# Mutating a minibinder against a DjlA N-terminal domain protein

The surface covered by the binder was a largely helical patch of a co-chaperone DjlA N-terminal domain-containing protein from Verrucomicrobiaceae, where nonpolar and aromatic side chains lay among polar and charged ones.

Target sequence: MTQESRQAIIELLLLSIYTDDHLSLAEDAVLNQAIETLNWESEEPREEFLSQTFALVRETHPDTAKTQEFFVSRAQAIKAEGCQGEALTWLTKVLGSDGFSATETYVLRKLENIWYPG

Starting 63-residue binder: PSPEEMERLRRFLALIEEFERRMGVKLSPSDRFGAVLMMEEEGITTVEALEALAERVAAERRQ

The binder's second helix made most of the starting contacts, reaching from target T19 and H61 across F71 to Y106 and K110. Every structure and outcome here came from computational prediction, and none was measured at the bench.

Each candidate was built on the working design, the best binder up to that point, and compared with it. Mutated positions always belong to the binder, and the residues they contact belong to the target.

## M23Q+A49G

Neither M23 in helix 1 nor A49 in helix 3 had a steady contact with the target. With M23Q+A49G, predicted affinity slipped. The candidate could not be placed reliably on the target, and the contacts did not explain why. Removing a nonpolar side chain and putting flexible glycine in a helix may have unsettled the binder's fold.

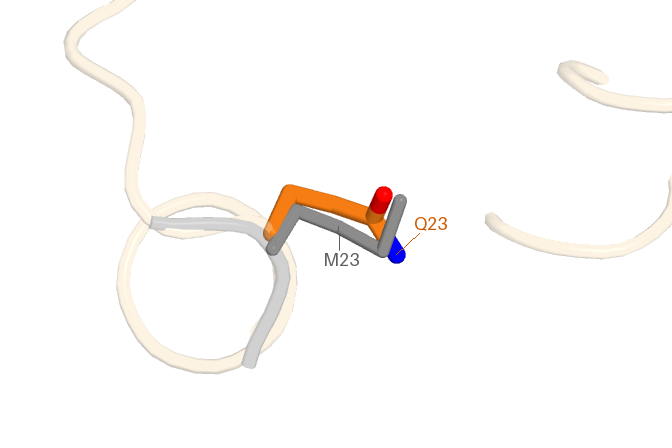
M23Q laid onto the earlier pose, with the old side chain gray, the new one orange and no target residues (blue in other close-ups) near enough to draw. Only one of the repeated predictions is pictured each time, with dashes for its possible hydrogen bonds; the discussion ignores those that don't recur across predictions.

## R32Q+L37K

In helix 2, R32 hydrogen-bonded to target T64, and L37 rested against Y106, V107 and K110. The R32Q+L37K candidate was predicted to bind more weakly than the working design. Its placement was uncertain. A lysine facing a largely nonpolar patch beside target K110 was a plausible cause, though the mutations were not separated.

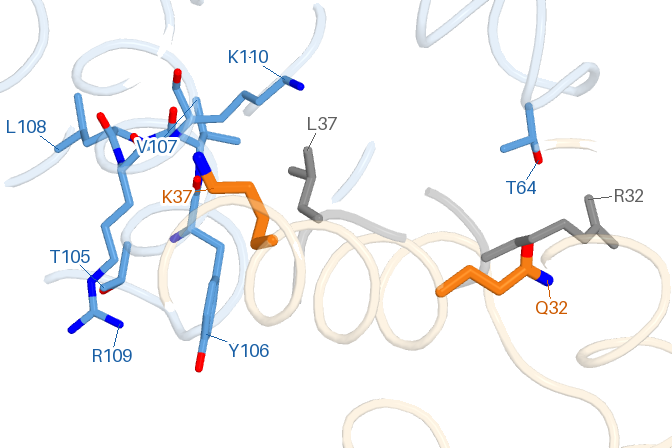
R32Q+L37K laid onto the earlier pose, with target T64, Y106, V107 and K110.

## L27V

L27 sat in a loop without a steady target contact. Swapped into the working design, L27V left predicted binding about the same. Valine made no steady contact either, which probably explained the tolerance. Elsewhere, small packing gains came with the loss of binder E41's hydrogen bond to target N113. The mutation was not kept.

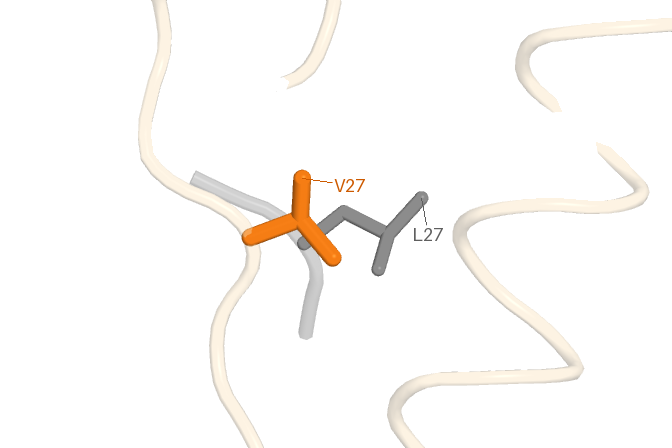
L27V, with no target residue close enough to draw.

## L13I+E40N

L13 in helix 1 touched target T64, while E40 in helix 2 formed a salt bridge with K110. Where L13I+E40N was made, computed affinity fell. No dependable pose emerged. Neutral asparagine could not preserve the salt bridge, and isoleucine's branching may also have disturbed the helix.

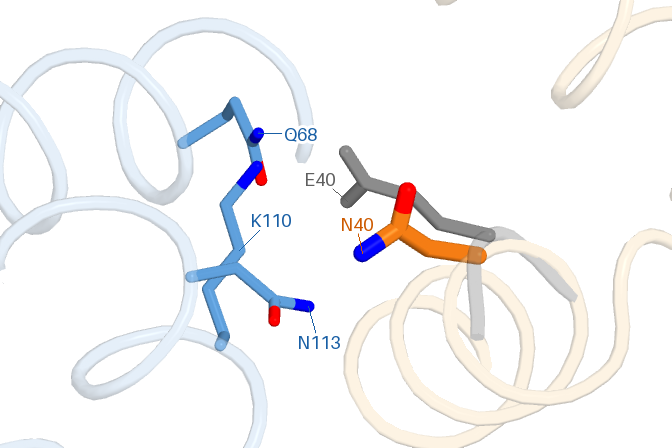
E40N laid onto the earlier pose, with target Q68, K110 and N113.

## G34L+R62A

G34 in helix 2 only grazed target T103, and R62 in helix 3 had no lasting contact. The G34L+R62A candidate's predicted binding was stronger than the working design's. Leucine settled against A102, T103 and Y106, while A62 stayed clear of the target. Filling the space left by glycine, with a residue better suited to a helix, seemed the likelier reason, although it was not isolated. Both mutations were carried forward.

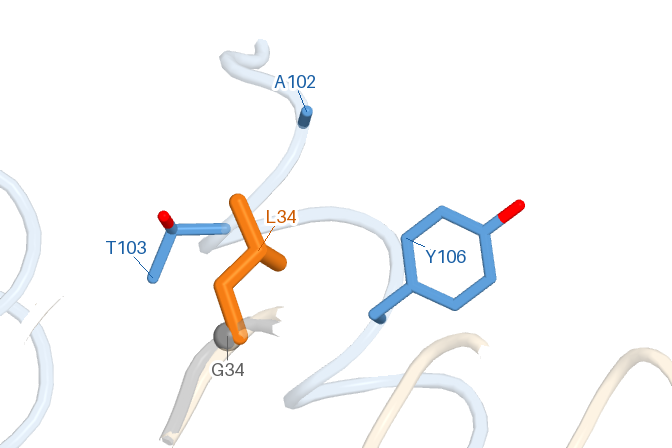
G34L with target A102, T103 and Y106.

## L37V+E42D

L37 lay against target Y106, V107 and K110, and E42, also in helix 2, hydrogen-bonded to Y106. Introducing L37V+E42D impaired predicted binding. The binder's position became uncertain. Each mutation kept the side chain's character but shortened it, so either might have fallen short of Y106.

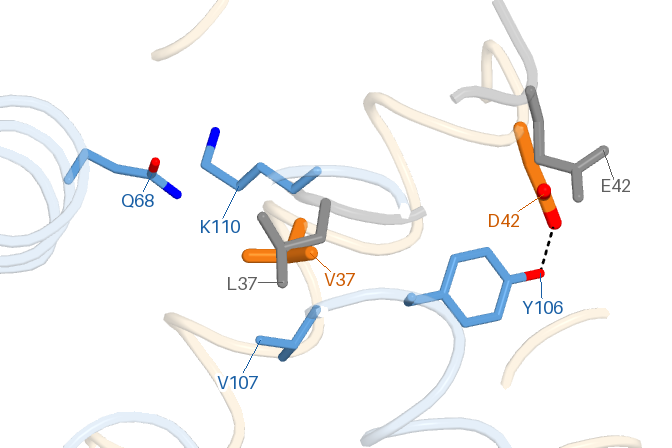
L37V+E42D with target Q68, Y106, V107 and K110.

## F33M+E40D

F33 in helix 2 leaned on target T67 and F71, and E40 paired with K110. With F33M+E40D, predicted affinity dropped sharply. No trustworthy arrangement was found. Methionine lacked the flat ring that had met F71, and aspartate kept the charge with less reach. Either could have mattered.

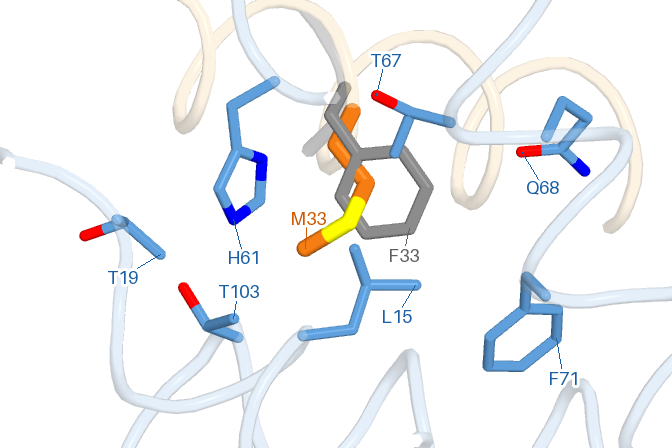
F33M with target L15, T19, T67, Q68 and F71.

## L37M

This candidate changed only L37, the neighbor of target Y106, V107 and K110. Its modelled binding was weaker than that of the working design, and it lacked a reliable pose. Since methionine is also nonpolar, the site appeared to prefer leucine's particular branched shape.

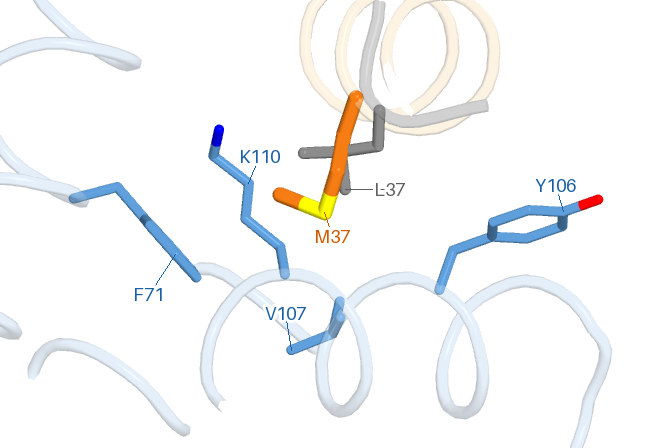
L37M with target F71, Y106, V107 and K110.

## M23L+L34A

M23 made no steady contact, whereas L34 covered target A102, T103 and Y106. Together, M23L+L34A weakened predicted binding. Alanine reached only T103, and L23 remained off the interface. Binder M38 picked up A102, apparently without making up the loss. This supported the value of leucine's bulk at position 34, though M23L could have contributed.

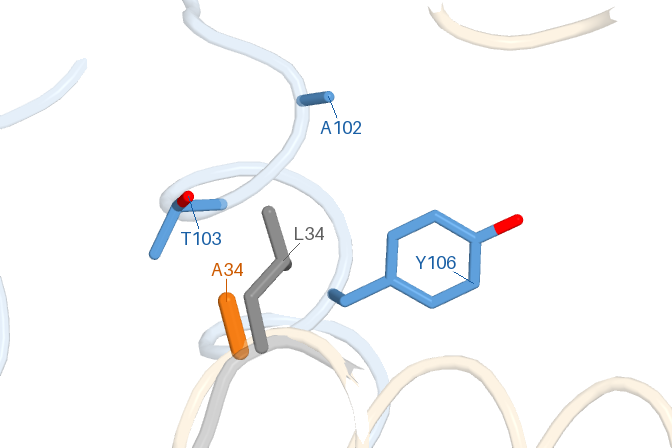
L34A with target A102, T103 and Y106.

## S30L+E40G

S30, early in helix 2, hydrogen-bonded to target H61 and the backbone of T19, while E40 bridged to K110. Where S30L+E40G was made, expected affinity fell steeply. The complex could not be modelled with confidence. Leucine had no hydroxyl and glycine no charge, so the pair probably removed polar anchors near both ends of the helix.

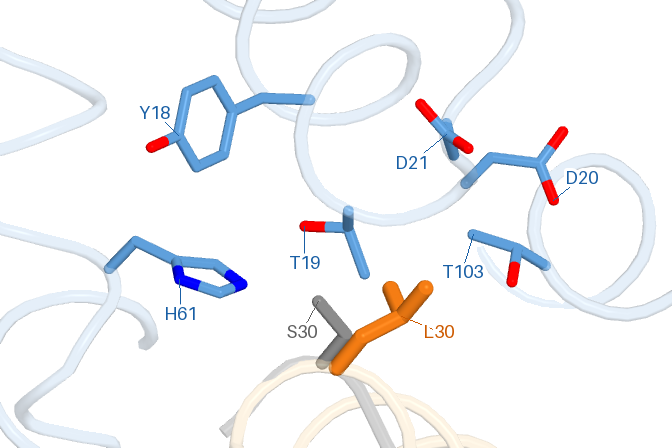
S30L laid onto the earlier pose, with target Y18, T19, D20 and H61.

## M38E+E41D

In helix 2, M38 touched target Y106, and E41 lay against Y106 and R109 while hydrogen-bonding to N113. The M38E+E41D candidate was predicted to bind far more weakly than the working design. It had no well-defined pose. A charge in place of methionine may have suited the tyrosine ring poorly, but this pair alone could not assign the cause.

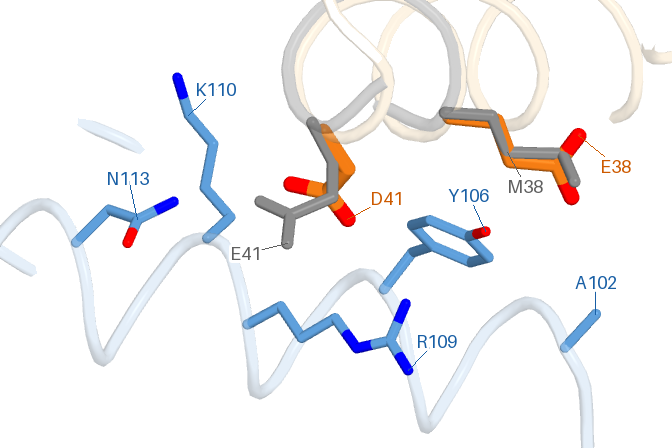
M38E+E41D laid onto the earlier pose, with target A102, Y106, R109 and N113.

## F12N+E41D

F12 in helix 1 had no steady target contact, and E41 still met Y106, R109 and N113. Swapped into the working design, F12N+E41D boosted predicted binding. D41 stayed against Y106 and traded the N113 hydrogen bond for a salt bridge with R109. N12 made no steady contact, and binder P1 gained one with target V72.

The shorter acid may have placed its charge better, though an indirect effect of F12N remained possible. The result also made M38E the likelier liability in the previous candidate. Both F12N and E41D were kept.

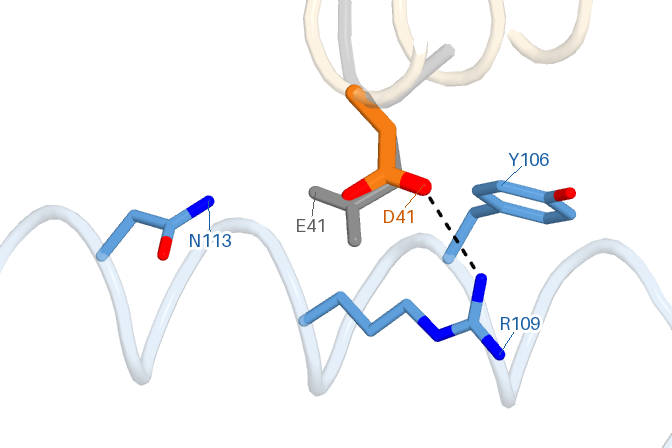
E41D with target Y106, R109 and N113.

## F33W

In the updated working design, F33 contacted target T19, T67, Q68, F71 and V107. With F33W alone, predicted affinity climbed. Tryptophan extended the packing to L15 and T64 and hydrogen-bonded to Q68. Binder E40 also gained a hydrogen bond to Q68, while binder V36 lost touch with it. The larger ring probably filled the pocket better while offering an NH group to its polar rim. F33W joined the working design.

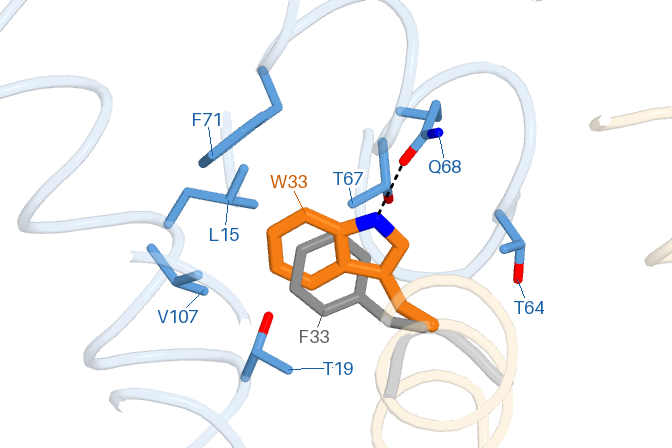
F33W with target L15, T19, T64, T67, Q68, F71 and V107.

## E40I

E40 now held a hydrogen bond to target Q68 as well as its salt bridge with K110. The E40I candidate's computed binding was far weaker than the working design's. Isoleucine only brushed those residues. Binder L13 gained contact with target A65, and an unfavorable approach of binder R8 to target K110 disappeared, but neither evidently compensated. This single mutation suggested that the glutamate's polar interactions were central to the interface.

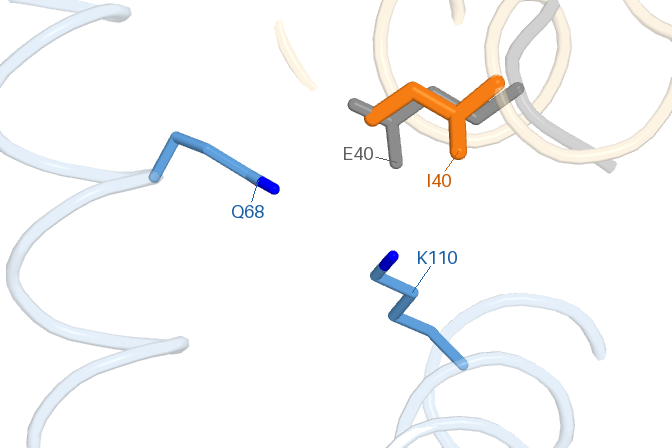
E40I with target Q68 and K110.

## R32S

R32 by now rested on target T64 without a hydrogen bond. Introducing R32S did not appreciably alter predicted binding. Serine kept the contact and hydrogen-bonded to T64, so arginine's length and charge seemed dispensable. That pointed toward L37K as the problem in the earlier R32Q+L37K pair. The working design retained R32.

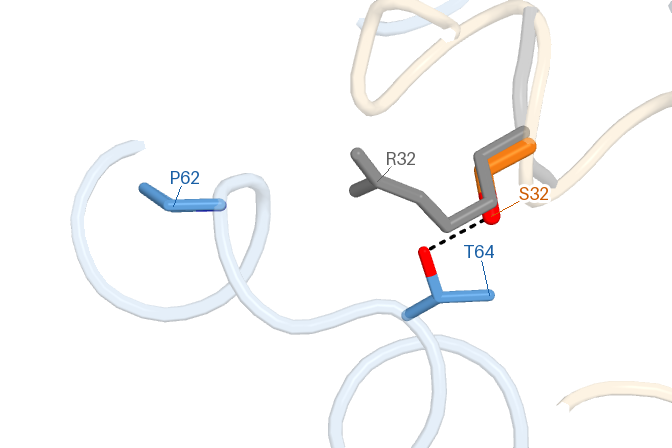
R32S with target P62 and T64.

## E5M+W33F

E5 in helix 1 skimmed target V72 and Q76, while W33 filled the pocket around L15, T19 and F71 and bonded to Q68. Where E5M+W33F was made, modelled affinity declined. M5 remained just as peripheral. Phenylalanine touched T67, Q68, T103 and V107 but lost L15, T19, T64 and F71, and the hydrogen bonds from binder positions 33 and 40 to Q68 vanished. Reversing the tryptophan mutation was the likely cause.

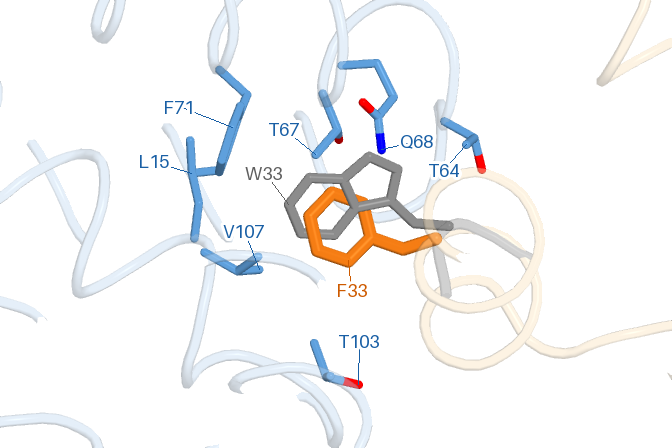
W33F with target L15, T64, T67, Q68, F71, T103 and V107.

## W33Y+L34W

W33 occupied its pocket beside target F71, and neighboring L34 touched A102 and Y106. The W33Y+L34W candidate was predicted to bind much more weakly than the working design. It adopted a different pose. Y33 hydrogen-bonded to H61 and T67, while W34 took over contacts with L15, F71 and V107 and bonded to the backbone of S16. The bulky ring at 34 may have pulled the helix out of register, at a cost the new contacts did not repay.

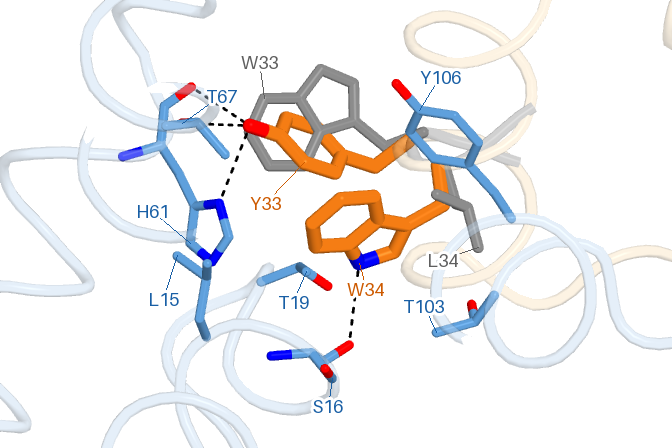
W33Y+L34W, with the old binder laid onto the new pose beside target L15, S16, T19, H61, T67 and Y106.

## P29H+W33Q

P29, at the start of helix 2, lay against target H61 and P62, and W33 sat among L15, T19, F71 and their neighbors. Together, P29H+W33Q severely impaired predicted binding. Histidine kept proline's contacts and added a hydrogen bond to the H61 backbone, but glutamine made only glancing contact with the pocket. Binder S30 and E40 lost their hydrogen bonds to target H61 and Q68, respectively. An underfilled pocket was the likeliest explanation, although P29H may have shared the cost.

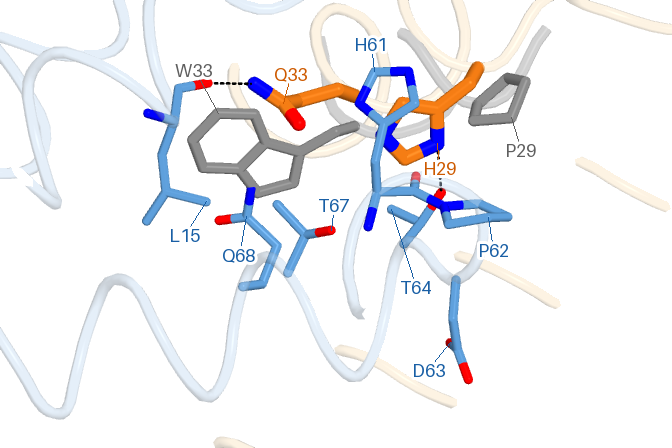
P29H+W33Q with target L15, H61, P62, T64, T67 and Q68.

## L13K+M38S

L13 touched target T64, and M38 touched Y106. With L13K+M38S, predicted affinity plunged. No credible placement remained. Both mutations replaced nonpolar packing residues with polar ones, and their effects could not be separated.

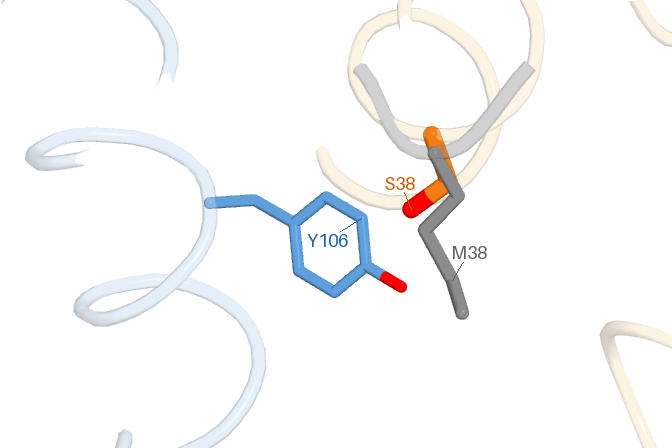
M38S with target Y106.

## The final design

The best design overall carried F12N+F33W+G34L+E41D+R62A. Its interface was confidently modelled, and its predicted binding was far stronger than the starting binder's.

Final sequence: PSPEEMERLRRNLALIEEFERRMGVKLSPSDRWLAVLMMEDEGITTVEALEALAERVAAERAQ

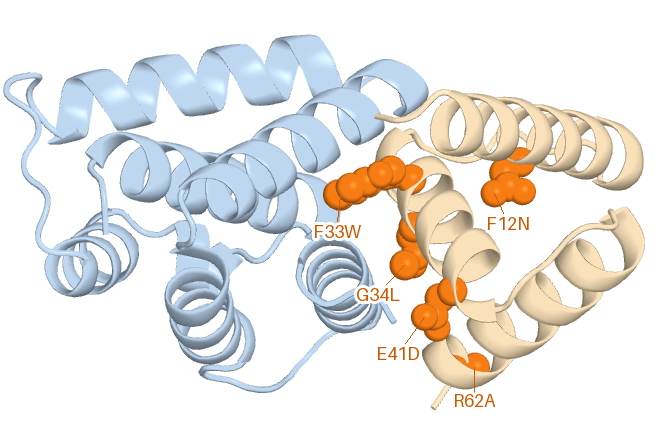
The final complex, with the target pale blue, the binder pale orange and the side chains that differ from the start as orange spheres.

## What the predictions favored for this target

The predictions favored a helix with a nonpolar center and polar anchors on either side. Single mutations gave the clearest evidence: tryptophan at binder position 33 for the pocket lined by target L15, F71 and V107, leucine at 37 against Y106 and V107, and glutamate at 40 to engage Q68 and K110. Position 32 and loop position 27 each tolerated a smaller residue.

Paired mutations gave more tentative support to leucine at 34 and methionine at 38 beside target Y106, aspartate at 41 facing R109, and serine at 30 bonding to T19 and H61. They also favored leaving binder L13 and E42 in place.

The changes to avoid, by these predictions, were a smaller side chain than tryptophan at 33, loss of the glutamate at 40, and even a similar nonpolar substitute at 37. Polar replacements at 13 or 38, and either alanine or tryptophan at 34, appeared only in candidates predicted to bind more weakly.